# Designing a minibinder for a bacterial pyrophosphokinase

The binder covers a surface made of a helix, neighbouring strands and their connecting loops, where nonpolar side chains mix with charged ones. This surface belongs to bacterial 2-amino-4-hydroxy-6-hydroxymethyldihydropteridine pyrophosphokinase, an enzyme of folate synthesis. The 93-residue minibinder meets it with its first and third helices.

Target sequence: MVICFLGIGSNIDDRLSNLNQSIALISDDLHINFLQVSSFYESPPMYNLNLNIFLNGVIKISTSYTPFQLLSKVKKIELKMGRKESVERYENRIIDIDILCCENEIIESNELTVPHPNIKERKFVLEPWCDIDSNYIIVNENRKVKELLAMLPDSLKLRRVN

Starting design: SGESEEERRRRREEKVARLRSLLEFIIGKFEELEKLGVSGEARRRFRRLVRAAREAARENKAELALRRVQRVIAAYKESRRAVLRRLAREGLR

Predicted complex (target, then binder):
Amino acid sequence: MVICFLGIGSNIDDRLSNLNQSIALISDDLHINFLQVSSFYESPPMYNLNLNIFLNGVIKISTSYTPFQLLSKVKKIELKMGRKESVERYENRIIDIDILCCENEIIESNELTVPHPNIKERKFVLEPWCDIDSNYIIVNENRKVKELLAMLPDSLKLRRVN
Amino acid sequence: SGESEEERRRRREEKVARLRSLLEFIIGKFEELEKLGVSGEARRRFRRLVRAAREAARENKAELALRRVQRVIAAYKESRRAVLRRLAREGLR
């Protein structure tokens, strides 16, 4: 069993319900153990004027899947949740599920990059991650999640949502 | 830490609420599984674990609720494997 962190996000409909549903579907998988869930956060409206505001969280799991098998699983969950909504071409994101990291795995391929390439730039990933494991060391950064968060500008405060 | 005791309490309540949501989803999955036939022992064990998880949640014991919700999920998955193996042996769909 390998420890993995997943980023989850939703910007349409009942965002809280969508995040809870994704956690439930992930936790239902026979090869995944649910370990932890963060608080959920949204960006201030001023920063996403042309897009719907996301609600974001992080979950901690353990899994017997390889990173590629986990990718296939999360894509199936995204399709299952998204295909019930619309035939429109894109950008209505009921759910995004990102693989943030899988312990010491370092993968750089066309279909999967682990750890996720944008972790250190995304407050909406790092802040919820700190809720559940602020001292976790991201293998290719050799830094704790809380240290990466502290490197980001303090000017943007994310709003925590119940 | 820079977080007040009141804020820590509120975070615990929010975590418990998310755990309750997950617990209710898994209870629903088990109810669907019961329609396919689960043993009386599996049903009693599942219900006992659910009661324990709900108790921890009512008492706002977030870490205990987390561990107990994890046990509920494990019991459901064990019952799901057993039911699916039985149906496969019997040739049922």

Every structure and every change in binding described here is computed, and none is measured. Each mutant is compared with the working design, the best so far, and its replacements are carried forward only where stated. All replacements are in the binder.

## The binder's two contact helices

Problem: What does histidine in place of Lys77 do?

Solution: It is predicted to be highly damaging. From the third helix, lysine hydrogen-bonds to the backbone of target Ser27, Asp29 and Ile32 and lies against Asp28 and Leu30. The mutant cannot be placed reliably on the target. Histidine probably lacks the reach and steady positive charge that suit backbone carbonyls.

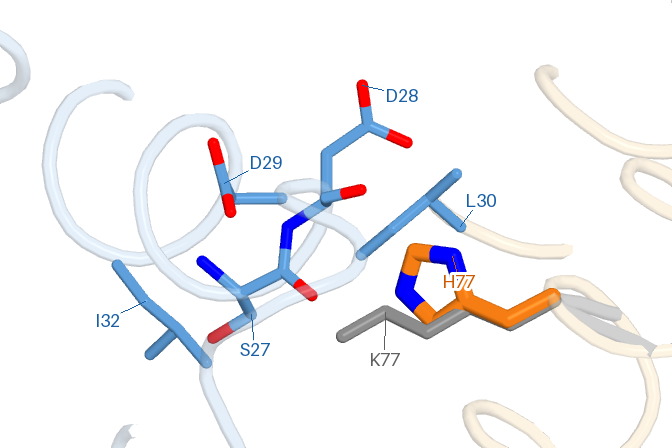
Histidine (orange) in place of Lys77 (gray) is overlaid on the earlier pose, with target Ser27, Asp28, Asp29, Leu30 and Ile32 in blue. Throughout, dashed lines are the polar contacts of just the one model drawn; the discussion ignores those that don't recur across predictions.

Problem: How does proline in place of Glu7 fare?

Solution: This mutant is expected to be a much weaker binder. Glu7, early in the first helix, only grazes target Arg160, yet the mutant has no dependable binding position. Proline removes a negative charge and may also disturb the helix.

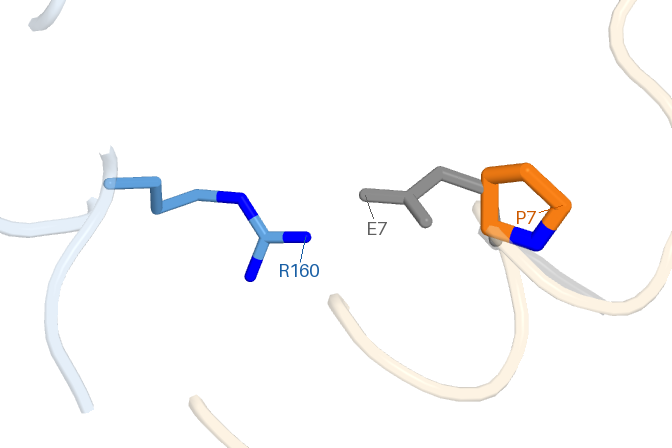
Proline in place of Glu7 is overlaid on the earlier pose near target Arg160.

Problem: What follows from glutamine in place of Ile73?

Solution: Binding is predicted to suffer greatly. This third-helix isoleucine makes only glancing contact with target Ser27, but with glutamine the binder's placement becomes uncertain. The site may need a nonpolar side chain.

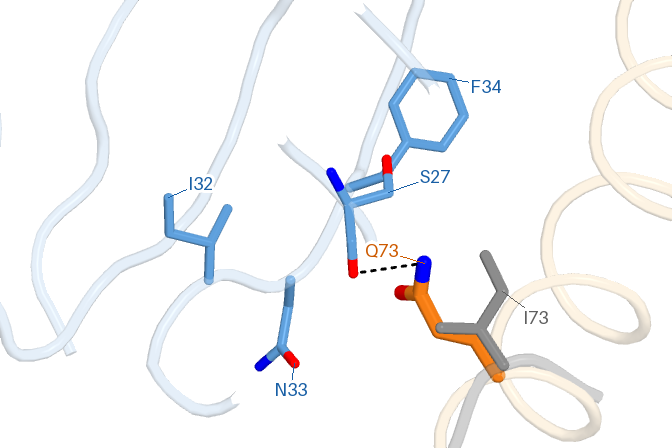
Glutamine in place of Ile73 appears with target Ser27, Ile32, Asn33 and Phe34.

Problem: What is the effect of alanine in place of Ser21?

Solution: The replacement is predicted to be damaging. Both side chains rest against target Asn20 from the first helix, so the contacts do not explain the loss.

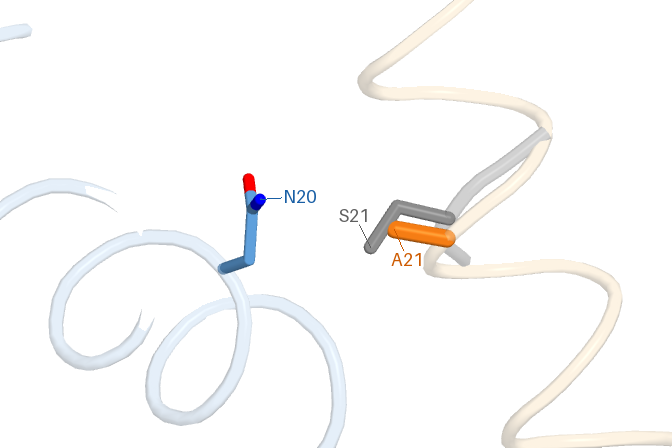
Alanine in place of Ser21 is shown beside target Asn20.

## The binder's C-terminal region

Problem: What happens with alanine in place of Arg81?

Solution: A much weaker binder is expected. Arginine, on the third helix, leans on target Leu30, whereas alanine keeps no lasting contact, probably because it is too short. New contacts between binder Arg18 and target Asn162 do not compensate.

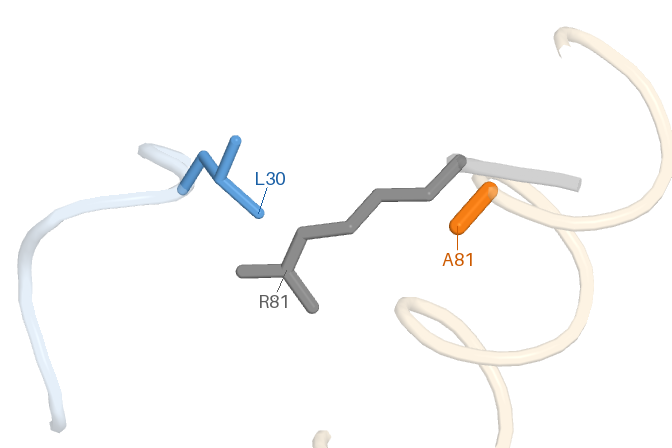
Alanine in place of Arg81 is shown with target Leu30.

Problem: How does leucine in place of Arg93 compare?

Solution: It is predicted to be very damaging. Neither residue holds the target from the binder's tail. Elsewhere, binder Arg18 gains contacts, but Leu19 parts from target Phe34, Lys77 parts from target Leu30, and Lys29 loses its salt bridge to target Asp28. The effect appears indirect.

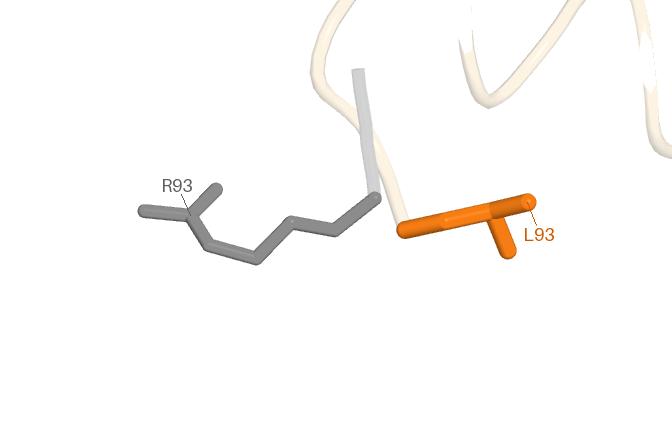
Leucine in place of Arg93 is shown with no target residue close enough to draw.

Problem: What does tyrosine in place of Lys77 do?

Solution: The mutant is expected to bind far more weakly, and its position on the target is unresolved. A bulky neutral ring presumably cannot reproduce lysine's hydrogen bonds to the target backbone.

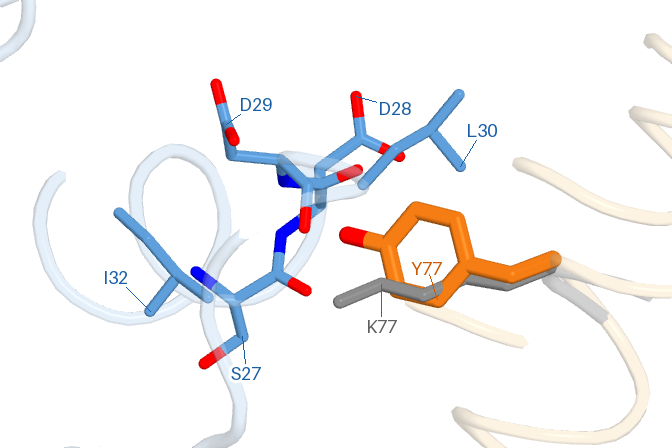
Tyrosine in place of Lys77 is overlaid on the earlier pose with target Ser27, Asp28, Asp29, Leu30 and Ile32.

## The target's strands and loops

Problem: What comes of isoleucine in place of Glu7?

Solution: A weaker binder is expected. The faint contact with target Arg160 disappears. Since isoleucine and proline both remove the negative charge, attraction to that arginine may matter even at a distance.

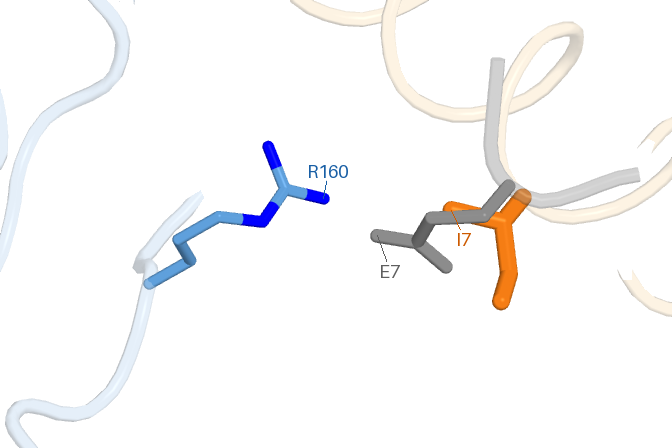
Isoleucine in place of Glu7 appears with target Arg160.

Problem: How does glutamate in place of Leu66 fare?

Solution: This replacement is predicted to be severely damaging. Leucine, on the third helix, nestles against target Phe34 and Gln36. Glutamate keeps the latter contact and hydrogen-bonds to the backbone of target Val37, but leaves Phe34, which binder Gln70 now touches. Putting a charge beside an aromatic patch probably costs more than the new bond returns.

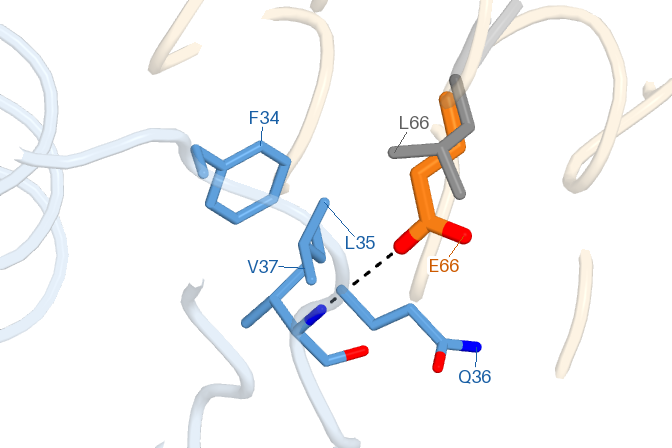
Glutamate in place of Leu66 is shown with target Phe34, Leu35, Gln36 and Val37.

Problem: What about serine in place of Arg81?

Solution: It is expected to give a much weaker binder. Serine only brushes target Leu30, and binder Tyr76 loses its hydrogen bond to target Asp28. As with alanine, a short side chain seems unable to cover the leucine.

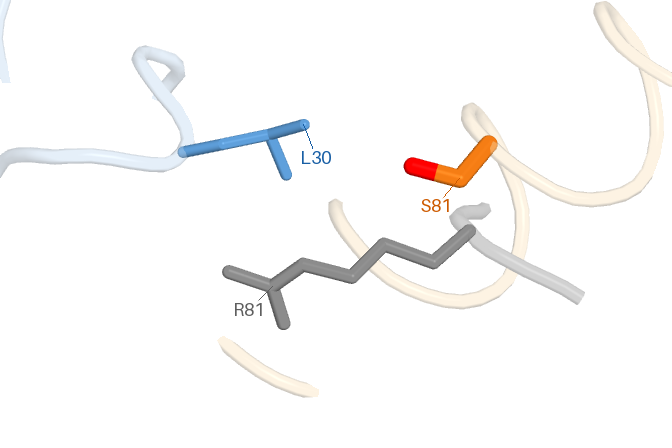
Serine in place of Arg81 appears with target Leu30.

Problem: What happens with glycine in place of Lys15, aspartate in place of Lys77 and asparagine in place of Arg80?

Solution: Together they are predicted to be highly damaging. In the working design, Lys15 hydrogen-bonds to target Gln36, Lys77 holds the target backbone, and Arg80 pairs with target Asp28. No trustworthy arrangement emerges for the mutant. Aspartate could be repelled by the target's acidic loop, but the blame cannot be assigned to one replacement.

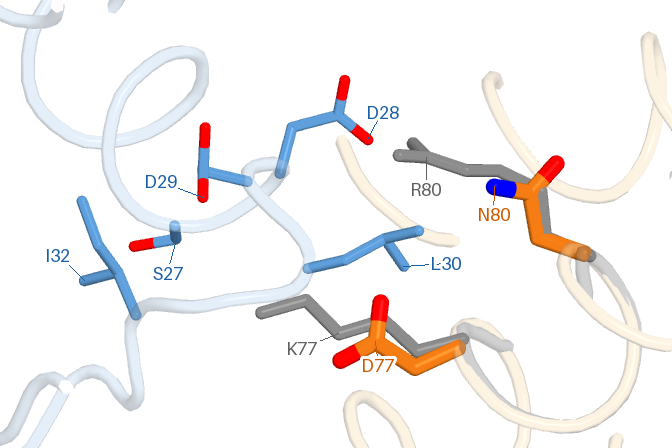
Aspartate in place of Lys77 and asparagine in place of Arg80 are overlaid on the earlier pose with target Ser27, Asp28, Asp29, Leu30 and Ile32.

Problem: What does leucine in place of Arg18 do?

Solution: Predicted binding falls sharply. Arginine stretches from the first helix across target Val37 and Phe40 and hydrogen-bonds to the backbone of Ser38. Leucine retains only Phe40, suggesting that it covers too little of this patch.

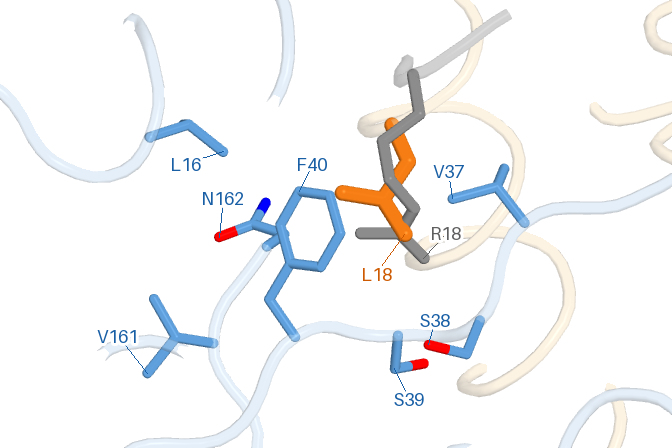
Leucine in place of Arg18 is shown among target residues including Val37, Ser38, Ser39 and Phe40.

## The target's helix and nearby loops

Problem: How does proline in place of Ser21 fare?

Solution: It is predicted to be advantageous, and this mutant becomes the working design. Proline touches target Asn20, as serine and alanine do. Binder Phe25 gains contact with target Asp28, while binder Arg11 stops resting against target Arg160. The rigid ring may adjust the first helix in a way alanine cannot.

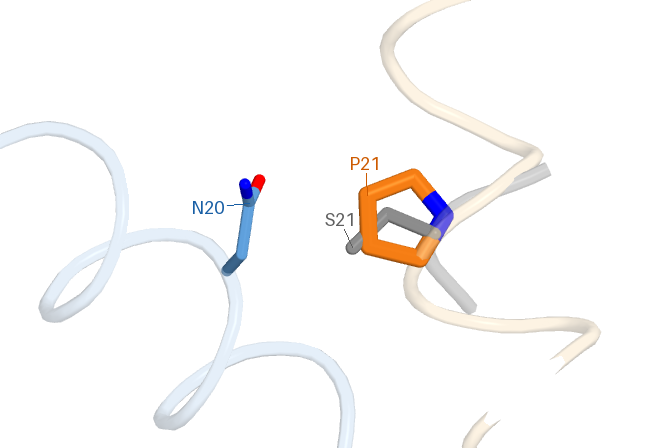
Proline in place of Ser21 is shown beside target Asn20.

Problem: What follows from serine in place of Lys77?

Solution: A far weaker binder is expected, with no reliable placement on the target. Serine is probably too short to reach the backbone groups that lysine bonds to, and like the other substitutes it lacks a firm positive charge.

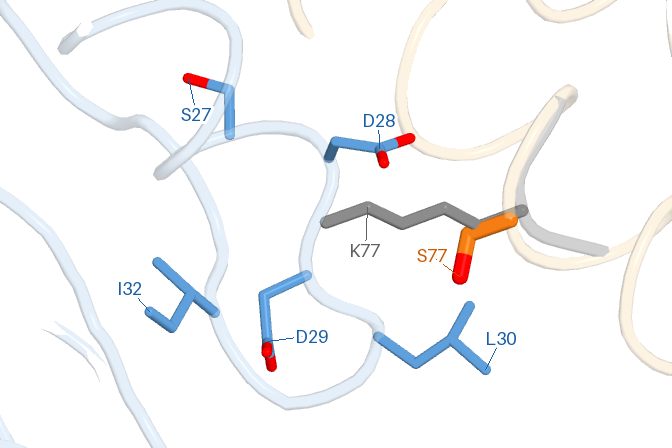
Serine in place of Lys77 is overlaid on the earlier pose with target Ser27, Asp28, Asp29, Leu30 and Ile32.

Problem: What is the effect of tryptophan in place of Arg80?

Solution: The mutant is expected to be a stronger binder, so Trp80 joins Pro21 in the working design. Arginine's salt bridge and backbone hydrogen bond to target Asp28 are lost, but tryptophan lies against that residue and keeps contact with target Leu30. Binder Lys29 now presses against Asp28, while Lys77 ceases to. The broad ring may cover this loop well enough to outweigh the lost polar bonds.

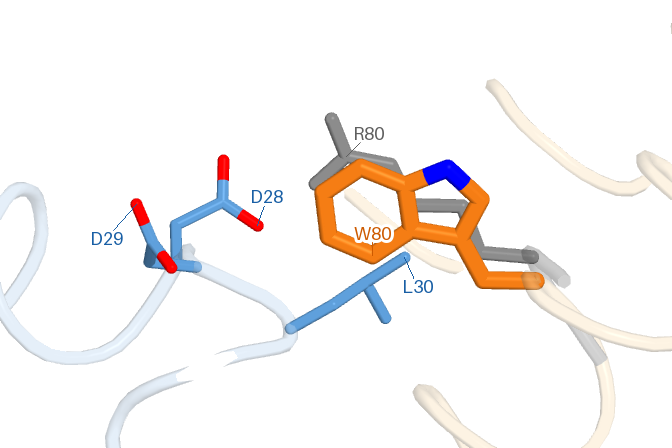
Tryptophan in place of Arg80 appears with target Asp28, Asp29 and Leu30.

Problem: What comes of glutamate in place of Arg10, isoleucine in place of Arg18 and leucine in place of Ala65?

Solution: The combination is predicted to be advantageous and is carried forward. Glu10 hardly meets target Arg160 but removes a like charge near it. Ile18 gives up arginine's contacts with target Ser38 and Ser39, yet keeps Phe40 and, unlike leucine, Val37. Leu65, on the third helix, has no lasting target contact, just like alanine. Binder Glu14 gains a hydrogen bond to target Ser39 and contact with Arg160, and the bond from binder Lys15 to target Gln36, seen at the start, reappears. Reduced repulsion may help, but no single replacement can be credited.

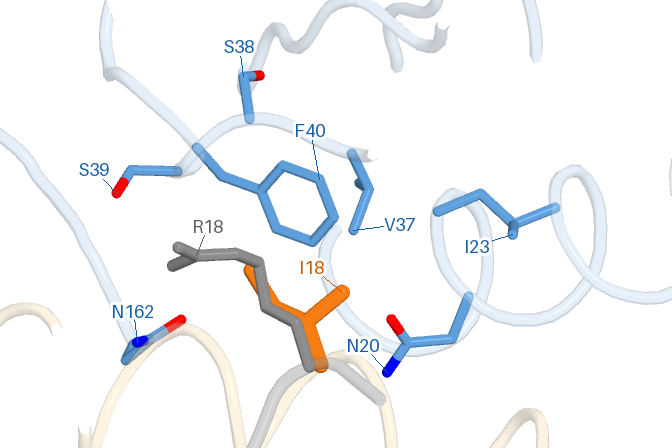
Isoleucine in place of Arg18 is shown among target residues including Val37, Ser38, Ser39 and Phe40.

## The whole interface

The best design overall carries Glu10, Ile18, Pro21, Leu65 and Trp80, and is expected to be a much stronger binder than the starting design.

Final design: SGESEEERRERREEKVAILRPLLEFIIGKFEELEKLGVSGEARRRFRRLVRAAREAARENKAELLLRRVQRVIAAYKESWRAVLRRLAREGLR

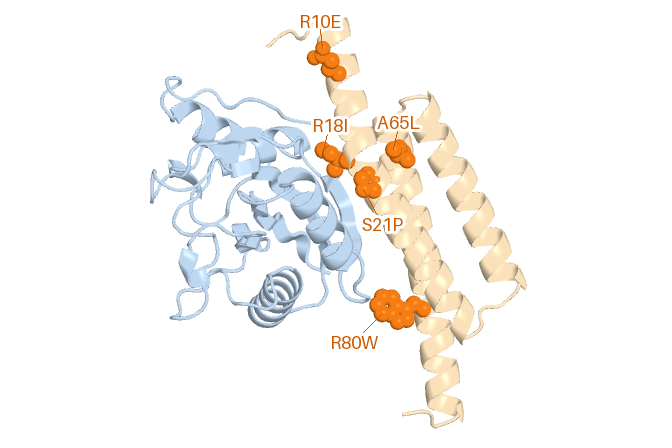
The final complex shows the target in pale blue and the binder in pale orange, with side chains that differ from the start as orange spheres.

At the target loop from Asp28 to Leu30, the predictions favor a binder with Lys77 for backbone hydrogen bonds, a broad aromatic ring at position 80 and the long side chain of Arg81. Around target Phe34 they favor the binder's nonpolar Leu66 and Ile73, which share that patch with Leu19 and Leu22.

On the binder's first helix, they favor Pro21 and acidic residues near target Arg160, where Glu14 forms a salt bridge. Ile18 covers target Val37 and Phe40, although it, Glu10 and Leu65 are supported only as a group.

The predictions argue against replacing binder Lys77, shortening Arg81, making positions 66 or 73 polar, or removing the charge of Glu7. They also disfavor alanine at 21, leucine alone at 18, and leucine at 93, even though that tail position has no steady contact with the target.